# Mutating a minibinder against a putative metal-binding protein from Enterobacteriaceae

Target sequence: MSQGPLDAGELEWLDDMLLEYGSDASVLDVSELDGFLTAVLSGPVLIPPQRWIPAMWGGNEHLPHWHDPEQQARFSELLFQHMEDIALRLHDARDQFDPMFGLRDVEGQEVTIVEEWCFGYMRGVALGRWSALPPEVQPALDAIALHGEEQNFDRLDTLSADEFLASIEAIRPAALAIYQWWRKTH

Starting binder, 63 residues: RWTDKDLEREYRRMKRFLPRMFERGFSPSTIAAYISRYEEVIDAFPDEFDDFLDELRDRFFGR

Predicted structure:
């Protein structure tokens, strides 16, 4: 049984480490990390940490030069705790699976920011080298890719407010549908 | 309102996507709208952004 979800202080600390040691090639924040790990856990093939840890940093050339072993150990501990929590929710508690989107205060309104999560997810899809999804599942991947690939920025600019909201709401059920499909076929 | 960490994260987000938008031939109005979302961030890193823009101009426009 995993230790459960990270608390706000632990998440903030992970964010700080991703910022301090990250580069333009790394996952940006815990939102992108959450999306990345979700895709890593969802795909058809088990990806070991020796493959996905360098990938989250953007490659072996971008691995952190940790200031000390305690910082490295703490980062690893929280990273795996978060990964295990995602895995548990996807497998055993799907009603509690909730993508860790970002939030921003825009003109007094709290706005959900999905781009980092979706970019992270698409990074995990690429790492997993997913085979083509069937036509009944491909729209779920397309729903995430809409927000998670820069070639779609023009399409996003053309959406009405209602269409944009619907596109955001589609992400969670899409991630669950893809996870369920891979488990059923593998 | 934004912390220094928030500004740094937003600057990295901009640096991730702006070159890709140029590479893919996005319309000038789309690129301008994207940049305008980051004016507070750009004001926090003016020398870095000037250098970054120079690199993009050389890369995509031969300047």
């Amino acid at each position: 049984m995993s230790q459960g979800p990270l608390d706000a202080g632990e998440l903030e600390w992970l964010d700080d480490m991703l910022l301090e040691y990250g580069s333009d090639a790394s996952v940006l924040d815990v939102s992108e990390l959450d999306g990345f790990l979700t895709a890593v856990l969802s795909g058809p093939v088990l990806i070991p940490p020796q493959r996905w840890i360098p990938a989250m940093w953007g490659g072996n050339e971008h691995l952190p030069h940790w200031h000390d072993p305690e910082q490295q150990a703490r980062f690893s501990e929280l990273l795996f705790q978060h990964m295990e929590d995602i895995a548990l929710r996807l497998h055993d508690a799907r009603d509690q699976f909730d993508p860790m989107f970002g939030l921003r205060d825009v003109e007094g309104q709290e706005v959900t920011i999905v781009e980092e999560w979706c970019f992270g997810y698409m990074r995990g899809v690429a790492l997993g080298r997913w085979s083509a999804l069937p036509p009944e599942v491909q729209p779920a991947l397309d729903a995430i890719a809409l927000h998670g690939e820069e070639q779609n920025f023009d399409r996003l600019d053309t959406l009405s407010a209602d269409e944009f909201l619907a596109s955001i709401e589609a992400i969670r059920p899409a991630a669950l549908a893809i996870y369920q499909w891979w488990r059923k076929t593998h | 309102r934004w912390t220094d960490k928030d500004l740094e994260r937003e600057y990295r987000r901009m640096k991730r996507f702006l070159p890709r938008m140029f590479e893919r031939g996005f319309s000038p109005s789309t690129i301008a709208a994207y940049i305008s979302r980051y004016e507070e961030v750009i004001d926090a890193f003016p020398d870095e952004f000037d250098d970054f823009l120079d690199e993009l101009r050389d890369r995509f426009f031969g300047r």

The site was strongly acidic. The target's Asp15, Asp16, Asp24, Asp29, Glu32, Glu116 and Glu150 lay among the nonpolar Leu19, Leu28, Phe119 and Phe153. The binder laid its arginine-rich first helix across this surface, with a few contacts from its second helix.

Every structure and outcome here came from computational prediction, not measurement. All mutations were in the binder, and each design was built from and compared with the running best.

## Design 1

Asparagine in place of both Phe17 and Arg20 ranked lower than the start. Phe17 had rested against the target's Phe119 and Glu150, while Arg20 paired with that glutamate. The variant could not be placed reliably, and losing the ring, the charge or both may have been responsible.

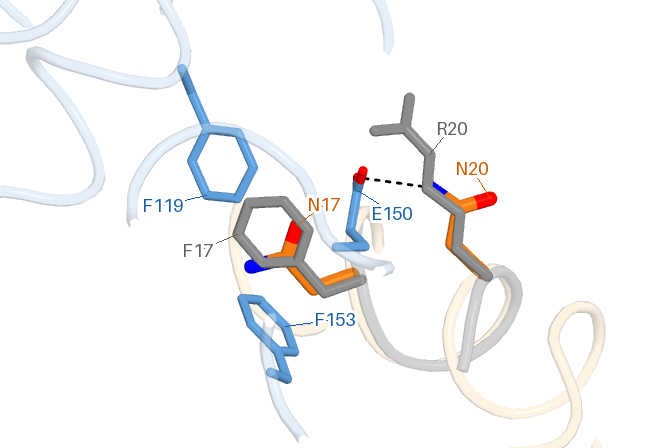
Asparagine in place of Phe17 and Arg20, with old side chains gray, new ones orange, and target Phe119, Glu150 and Phe153 blue. Dashes in these pictures mark polar contacts in a single prediction; a bond that most other predictions lack is treated as absent in the text.

## Design 2

With glycine in place of Glu8, the design ranked lower. Glu8 had leaned on the target's Leu19, and no dependable complex emerged without it. Glycine offers no side chain for packing and also tends to loosen helices.

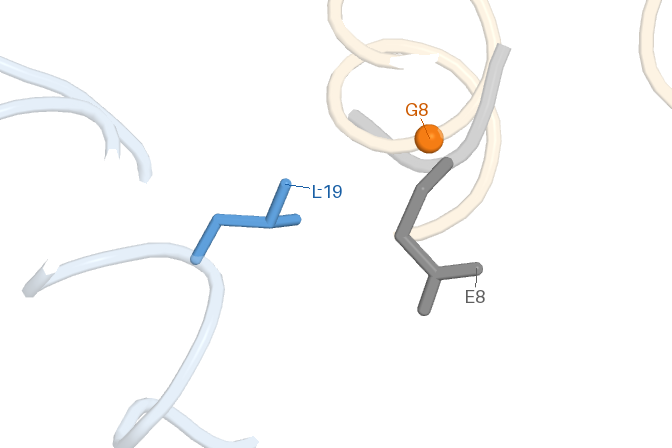
Glycine in place of Glu8, beside target Leu19.

## Design 3

Leucine in place of Arg12 ranked higher and became the running best. The arginine had hydrogen-bonded to the target backbone at Leu19 and Gly22 and touched Leu19 and Leu28. Leucine settled against the target's Ser23 and Leu28, suggesting that a compact nonpolar group suited this spot.

Nearby, binder Arg9 gained a hydrogen bond to the target's Leu28 backbone and binder Arg13 a salt bridge to target Asp29, although binder Lys15 lost its bridge to target Asp24.

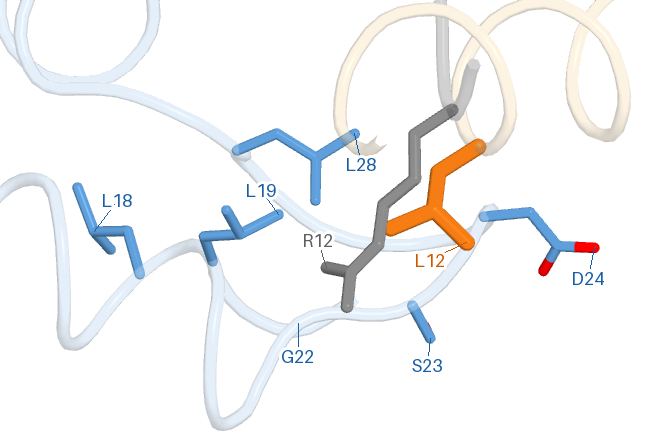
Leucine in place of Arg12, near target Leu19, Gly22, Ser23 and Leu28.

## Design 4

Alanine in place of Arg9 ranked far lower. Arg9 had hydrogen-bonded to the target backbone at Asp15 and Leu28, formed a salt bridge with Asp15, and lain against Leu19 and Asp29. A methyl group could replace little of that, which probably explained why the binder's position became uncertain.

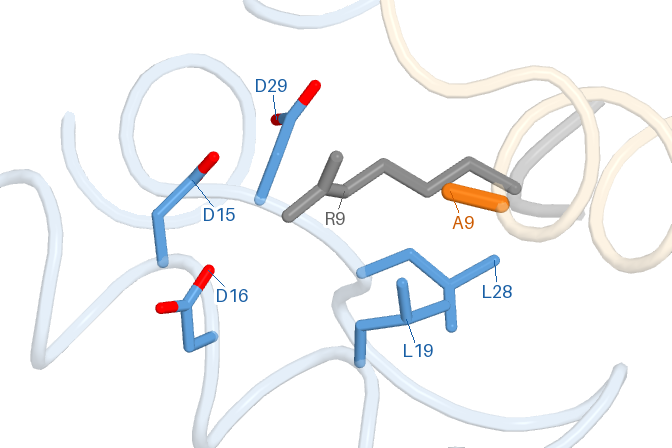
Alanine in place of Arg9, overlaid on the earlier pose, with target Asp15, Leu19, Leu28 and Asp29.

## Design 5

Putting lysine in place of Arg16 lowered the ranking. Lysine still touched the target's Asp24 and sat near its like-charged Arg123, but lost the salt bridge to target Glu32 and the hydrogen bonds to the target backbone at Asp24 and Ser26. Charge alone seemed insufficient: arginine reaches farther and spreads its hydrogen-bond donors over a wider group.

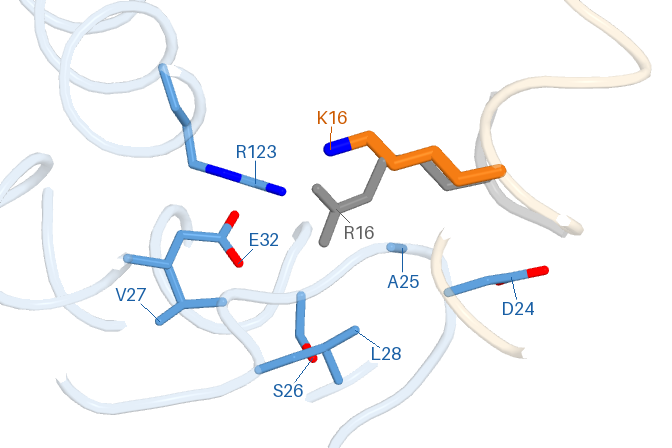
Lysine in place of Arg16, near target Asp24, Ser26, Glu32 and Arg123.

## Design 6

Glutamate in place of Lys15, together with phenylalanine in place of Tyr34, ranked lower. Where Lys15 had touched the target's Asp24, two negative charges now sat close together. Either ring at position 34 met the target's Phe153, so repulsion was the likelier cause, though the mutations were not separated.

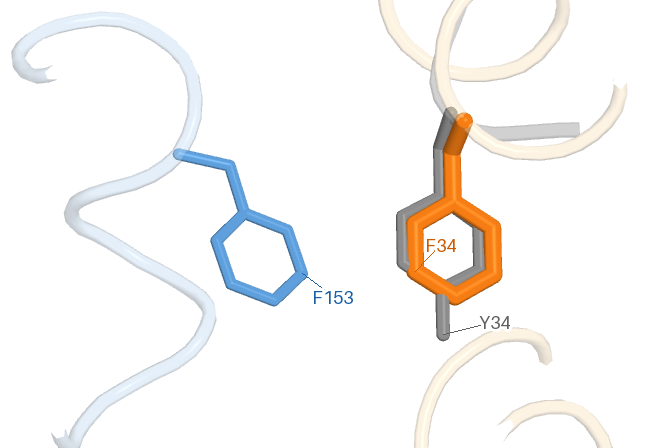
Phenylalanine in place of Tyr34, beside target Phe153.

## Design 7

This design, with glutamine in place of Leu12 and methionine in place of Arg13, ranked far lower. Leu12 had contacted the target's Ser23 and Leu28, and Arg13 had formed salt bridges to its Asp29, Glu32 and Glu116. No trustworthy arrangement was predicted, and either the added polarity at 12 or the lost charge at 13 could have contributed.

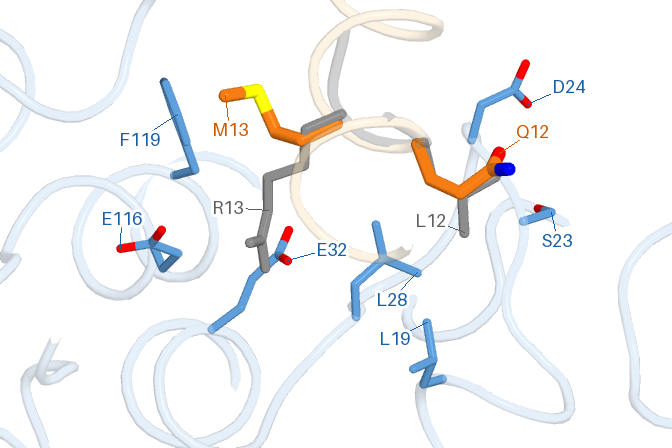
Glutamine in place of Leu12 and methionine in place of Arg13, overlaid on the earlier pose, with target Ser23, Leu28, Glu32 and Glu116.

## Design 8

Histidine in place of Phe17 and asparagine in place of Asp43 ranked higher, and both were carried forward. Histidine preserved the packing against the target's Phe119 and Glu150, reached its Phe153, and hydrogen-bonded to Glu150. A polar ring plausibly suited this mixed aromatic and acidic patch.

Position 43 had no consistent target contact before or after, but its contribution could not be excluded. The gain came despite binder Arg13 and Arg24 losing salt bridges to target Glu32 and Glu150, respectively.

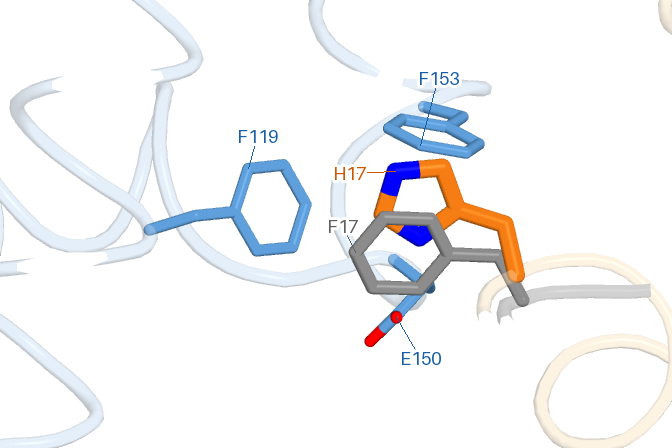
Histidine in place of Phe17, near target Phe119, Glu150 and Phe153.

## Design 9

Combining proline in place of Leu12 with alanine in place of Arg37 sent the ranking far lower. Leu12 had lain against the target's Ser23 and Leu28, and Arg37 had paired with its Asp157. The binder had no reliable placement afterward. Proline may have distorted the first helix, though the missing salt bridge could also have mattered.

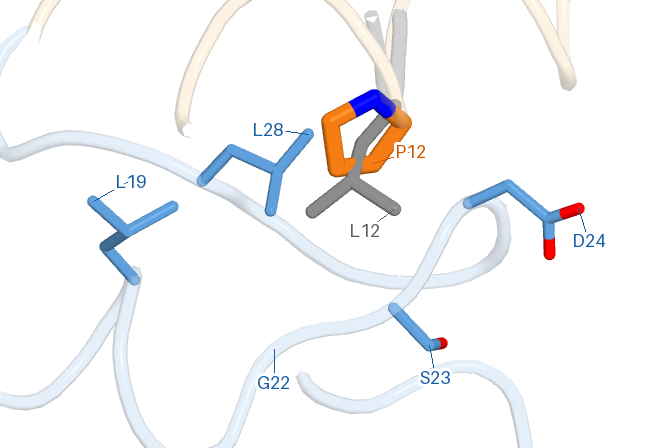
Proline in place of Leu12, overlaid on the earlier pose, with target Ser23 and Leu28.

## Design 10

Tyrosine in place of Arg16 plus glutamine in place of His17 ranked far lower. Arg16 had engaged the target's Glu32 and Ser26 backbone, while His17 met its Phe119, Glu150 and Phe153. The pair removed a charge and a well-packed ring at once, and the resulting complex was too uncertain to show which mattered more.

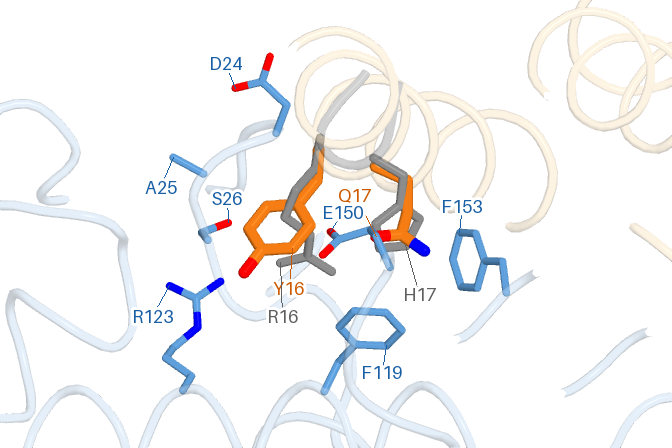
Tyrosine in place of Arg16 and glutamine in place of His17, overlaid on the earlier pose, with target Ser26, Phe119, Glu150 and Phe153.

## Design 11

Asparagine in place of Arg20 ranked about the same, so the running best kept arginine. A hydrogen bond replaced the salt bridge to the target's Glu150, and packing there persisted. This hinted that position 17 had caused the drop in design 1, although the surrounding sequence had since changed.

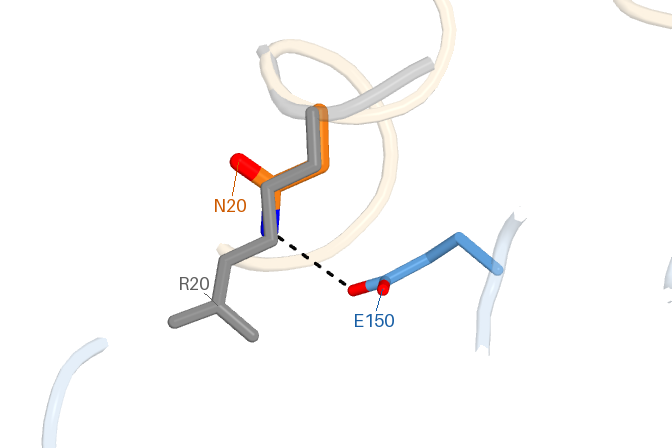
Asparagine in place of Arg20, beside target Glu150.

## Design 12

With tryptophan in place of Arg9, the binder ranked far lower. Arginine had tied together the target's Asp15 and Leu28 backbone, and the variant found no convincing fit. The rigid, uncharged indole presumably could not reproduce those polar contacts.

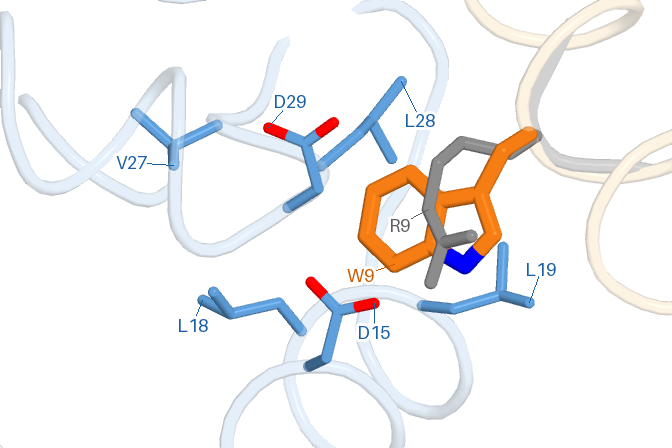
Tryptophan in place of Arg9, overlaid on the earlier pose, with target Asp15, Leu19 and Leu28.

## Design 13

Lysine in place of Arg13 and aspartate in place of Arg20 ranked lower. Lysine retained the salt bridges to the target's Asp29 and Glu116 and also touched its Leu28. Aspartate turned the bridge with target Glu150 into a meeting of like charges. Since neutral asparagine had been tolerated there, repulsion was a reasonable but unproven explanation.

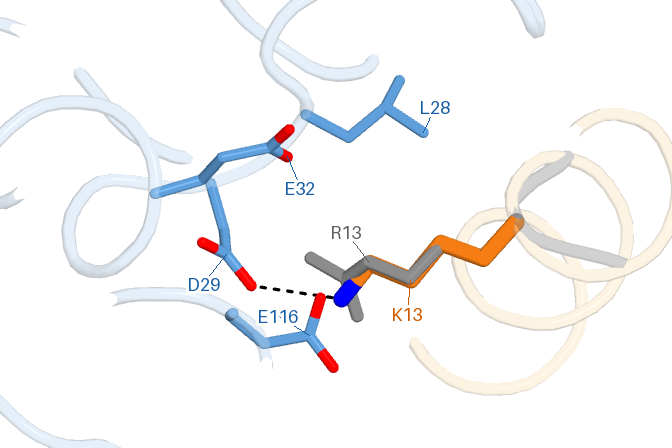
Lysine in place of Arg13, near target Leu28, Asp29 and Glu116.

## Design 14

Glutamate in place of Ser29 with lysine in place of Tyr38 ranked higher, and both joined the running best. Tyr38 had only grazed the target's Glu115, and neither Ser29 nor the new residues held a lasting target contact, so direct contacts did not explain the gain. The effect may have been indirect: binder Arg24 recovered its salt bridge to target Glu150, and binder Thr30 gained packing against target Asp154.

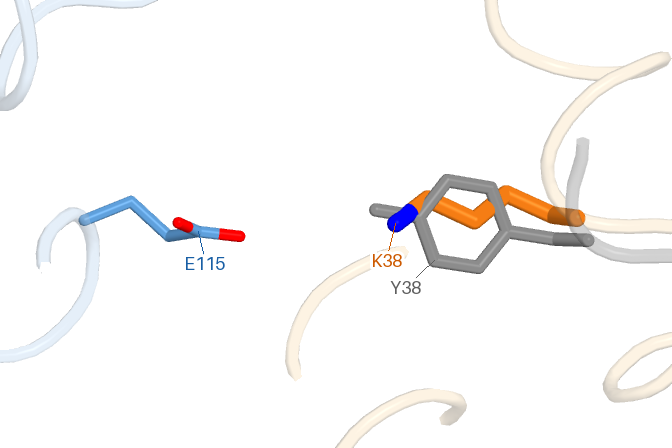
Lysine in place of Tyr38, with target Glu115.

## Design 15

The design with aspartate in place of Glu8 and leucine in place of Arg9 ranked far lower. The shorter aspartate no longer reached the target's Leu19. Leucine lay against the target's Leu19 and Leu28 but gave up the salt bridge to its Asp15 and both backbone hydrogen bonds. That fitted the earlier results at position 9, though both mutations may have cost something.

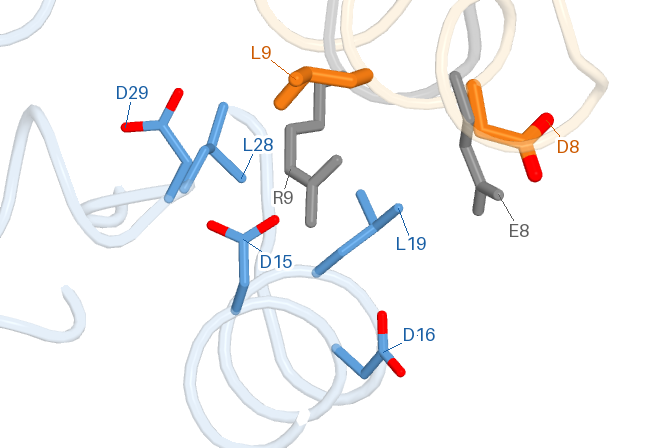
Aspartate in place of Glu8 and leucine in place of Arg9, near target Asp15, Leu19 and Leu28.

## Design 16

Asparagine in place of Arg13 alongside lysine in place of Tyr34 ranked far lower. Asparagine merely brushed the target's Leu28 and Glu116, losing the salt bridges to its Asp29 and Glu116. Lysine still met target Phe153, as tyrosine had. Lost reach and charge at 13 seemed the likelier cause, but binder Arg24 also lost its bridge to target Glu150, and binder Thr30 its contacts with target Asp154.

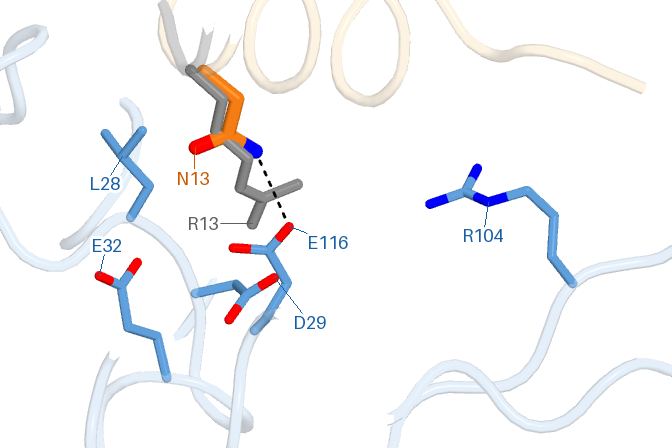
Asparagine in place of Arg13, near target Leu28, Asp29 and Glu116.

## Design 17

Phenylalanine in place of Arg9 and glutamate in place of Thr30 left the design ranked far lower. The ring rested against the target's Leu19, Leu28 and Asp29 without arginine's hydrogen bonds or salt bridge. Thr30 had hydrogen-bonded to the target's Asp154, whereas glutamate confronted it with a like charge. Either change could have hurt.

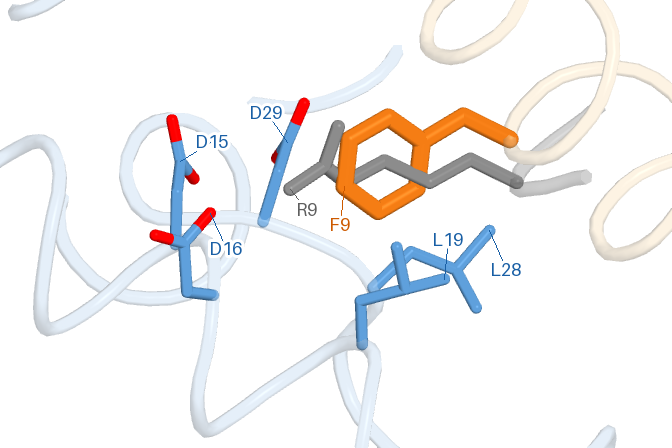
Phenylalanine in place of Arg9, near target Asp15, Leu19, Leu28 and Asp29.

## The overall best and what the target wanted

Design 14 was the overall best and ranked far higher than the start. It carried leucine in place of Arg12, histidine in place of Phe17, glutamate in place of Ser29, lysine in place of Tyr38 and asparagine in place of Asp43.

Final sequence: RWTDKDLEREYLRMKRHLPRMFERGFSPETIAAYISRKEEVINAFPDEFDDFLDELRDRFFGR

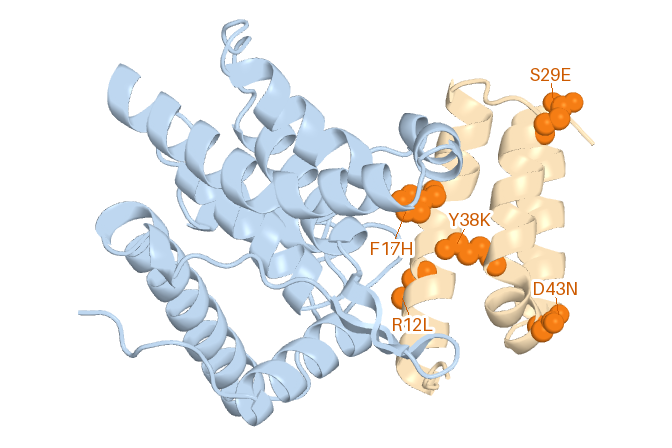
The final complex, with the target pale blue, the binder pale orange and the mutated side chains as orange spheres.

The predictions favored long, positive side chains along the binder's first helix. Arg9 engaged the target's Asp15 and backbone, and every design replacing it ranked far lower. Arg13 bridged the target's Asp29 and Glu116, while Arg16 reached its Glu32 and loop backbone in a way lysine did not.

Among those charges, the favored design had leucine at 12 against target Leu28, glutamate at 8 against target Leu19, and a hydrogen-bonding ring at 17 beside target Phe119, Glu150 and Phe153. Position 20 accepted a neutral polar residue. On the second helix, Thr30, Tyr34 and Arg37 met the target's Asp154, Phe153 and Asp157, though none was tested alone.

The predictions argued against glycine or proline within the first helix, and against acidic residues at 15, 20 or 30 facing the target's carboxylates. Except for glycine, those warnings rested on paired mutations.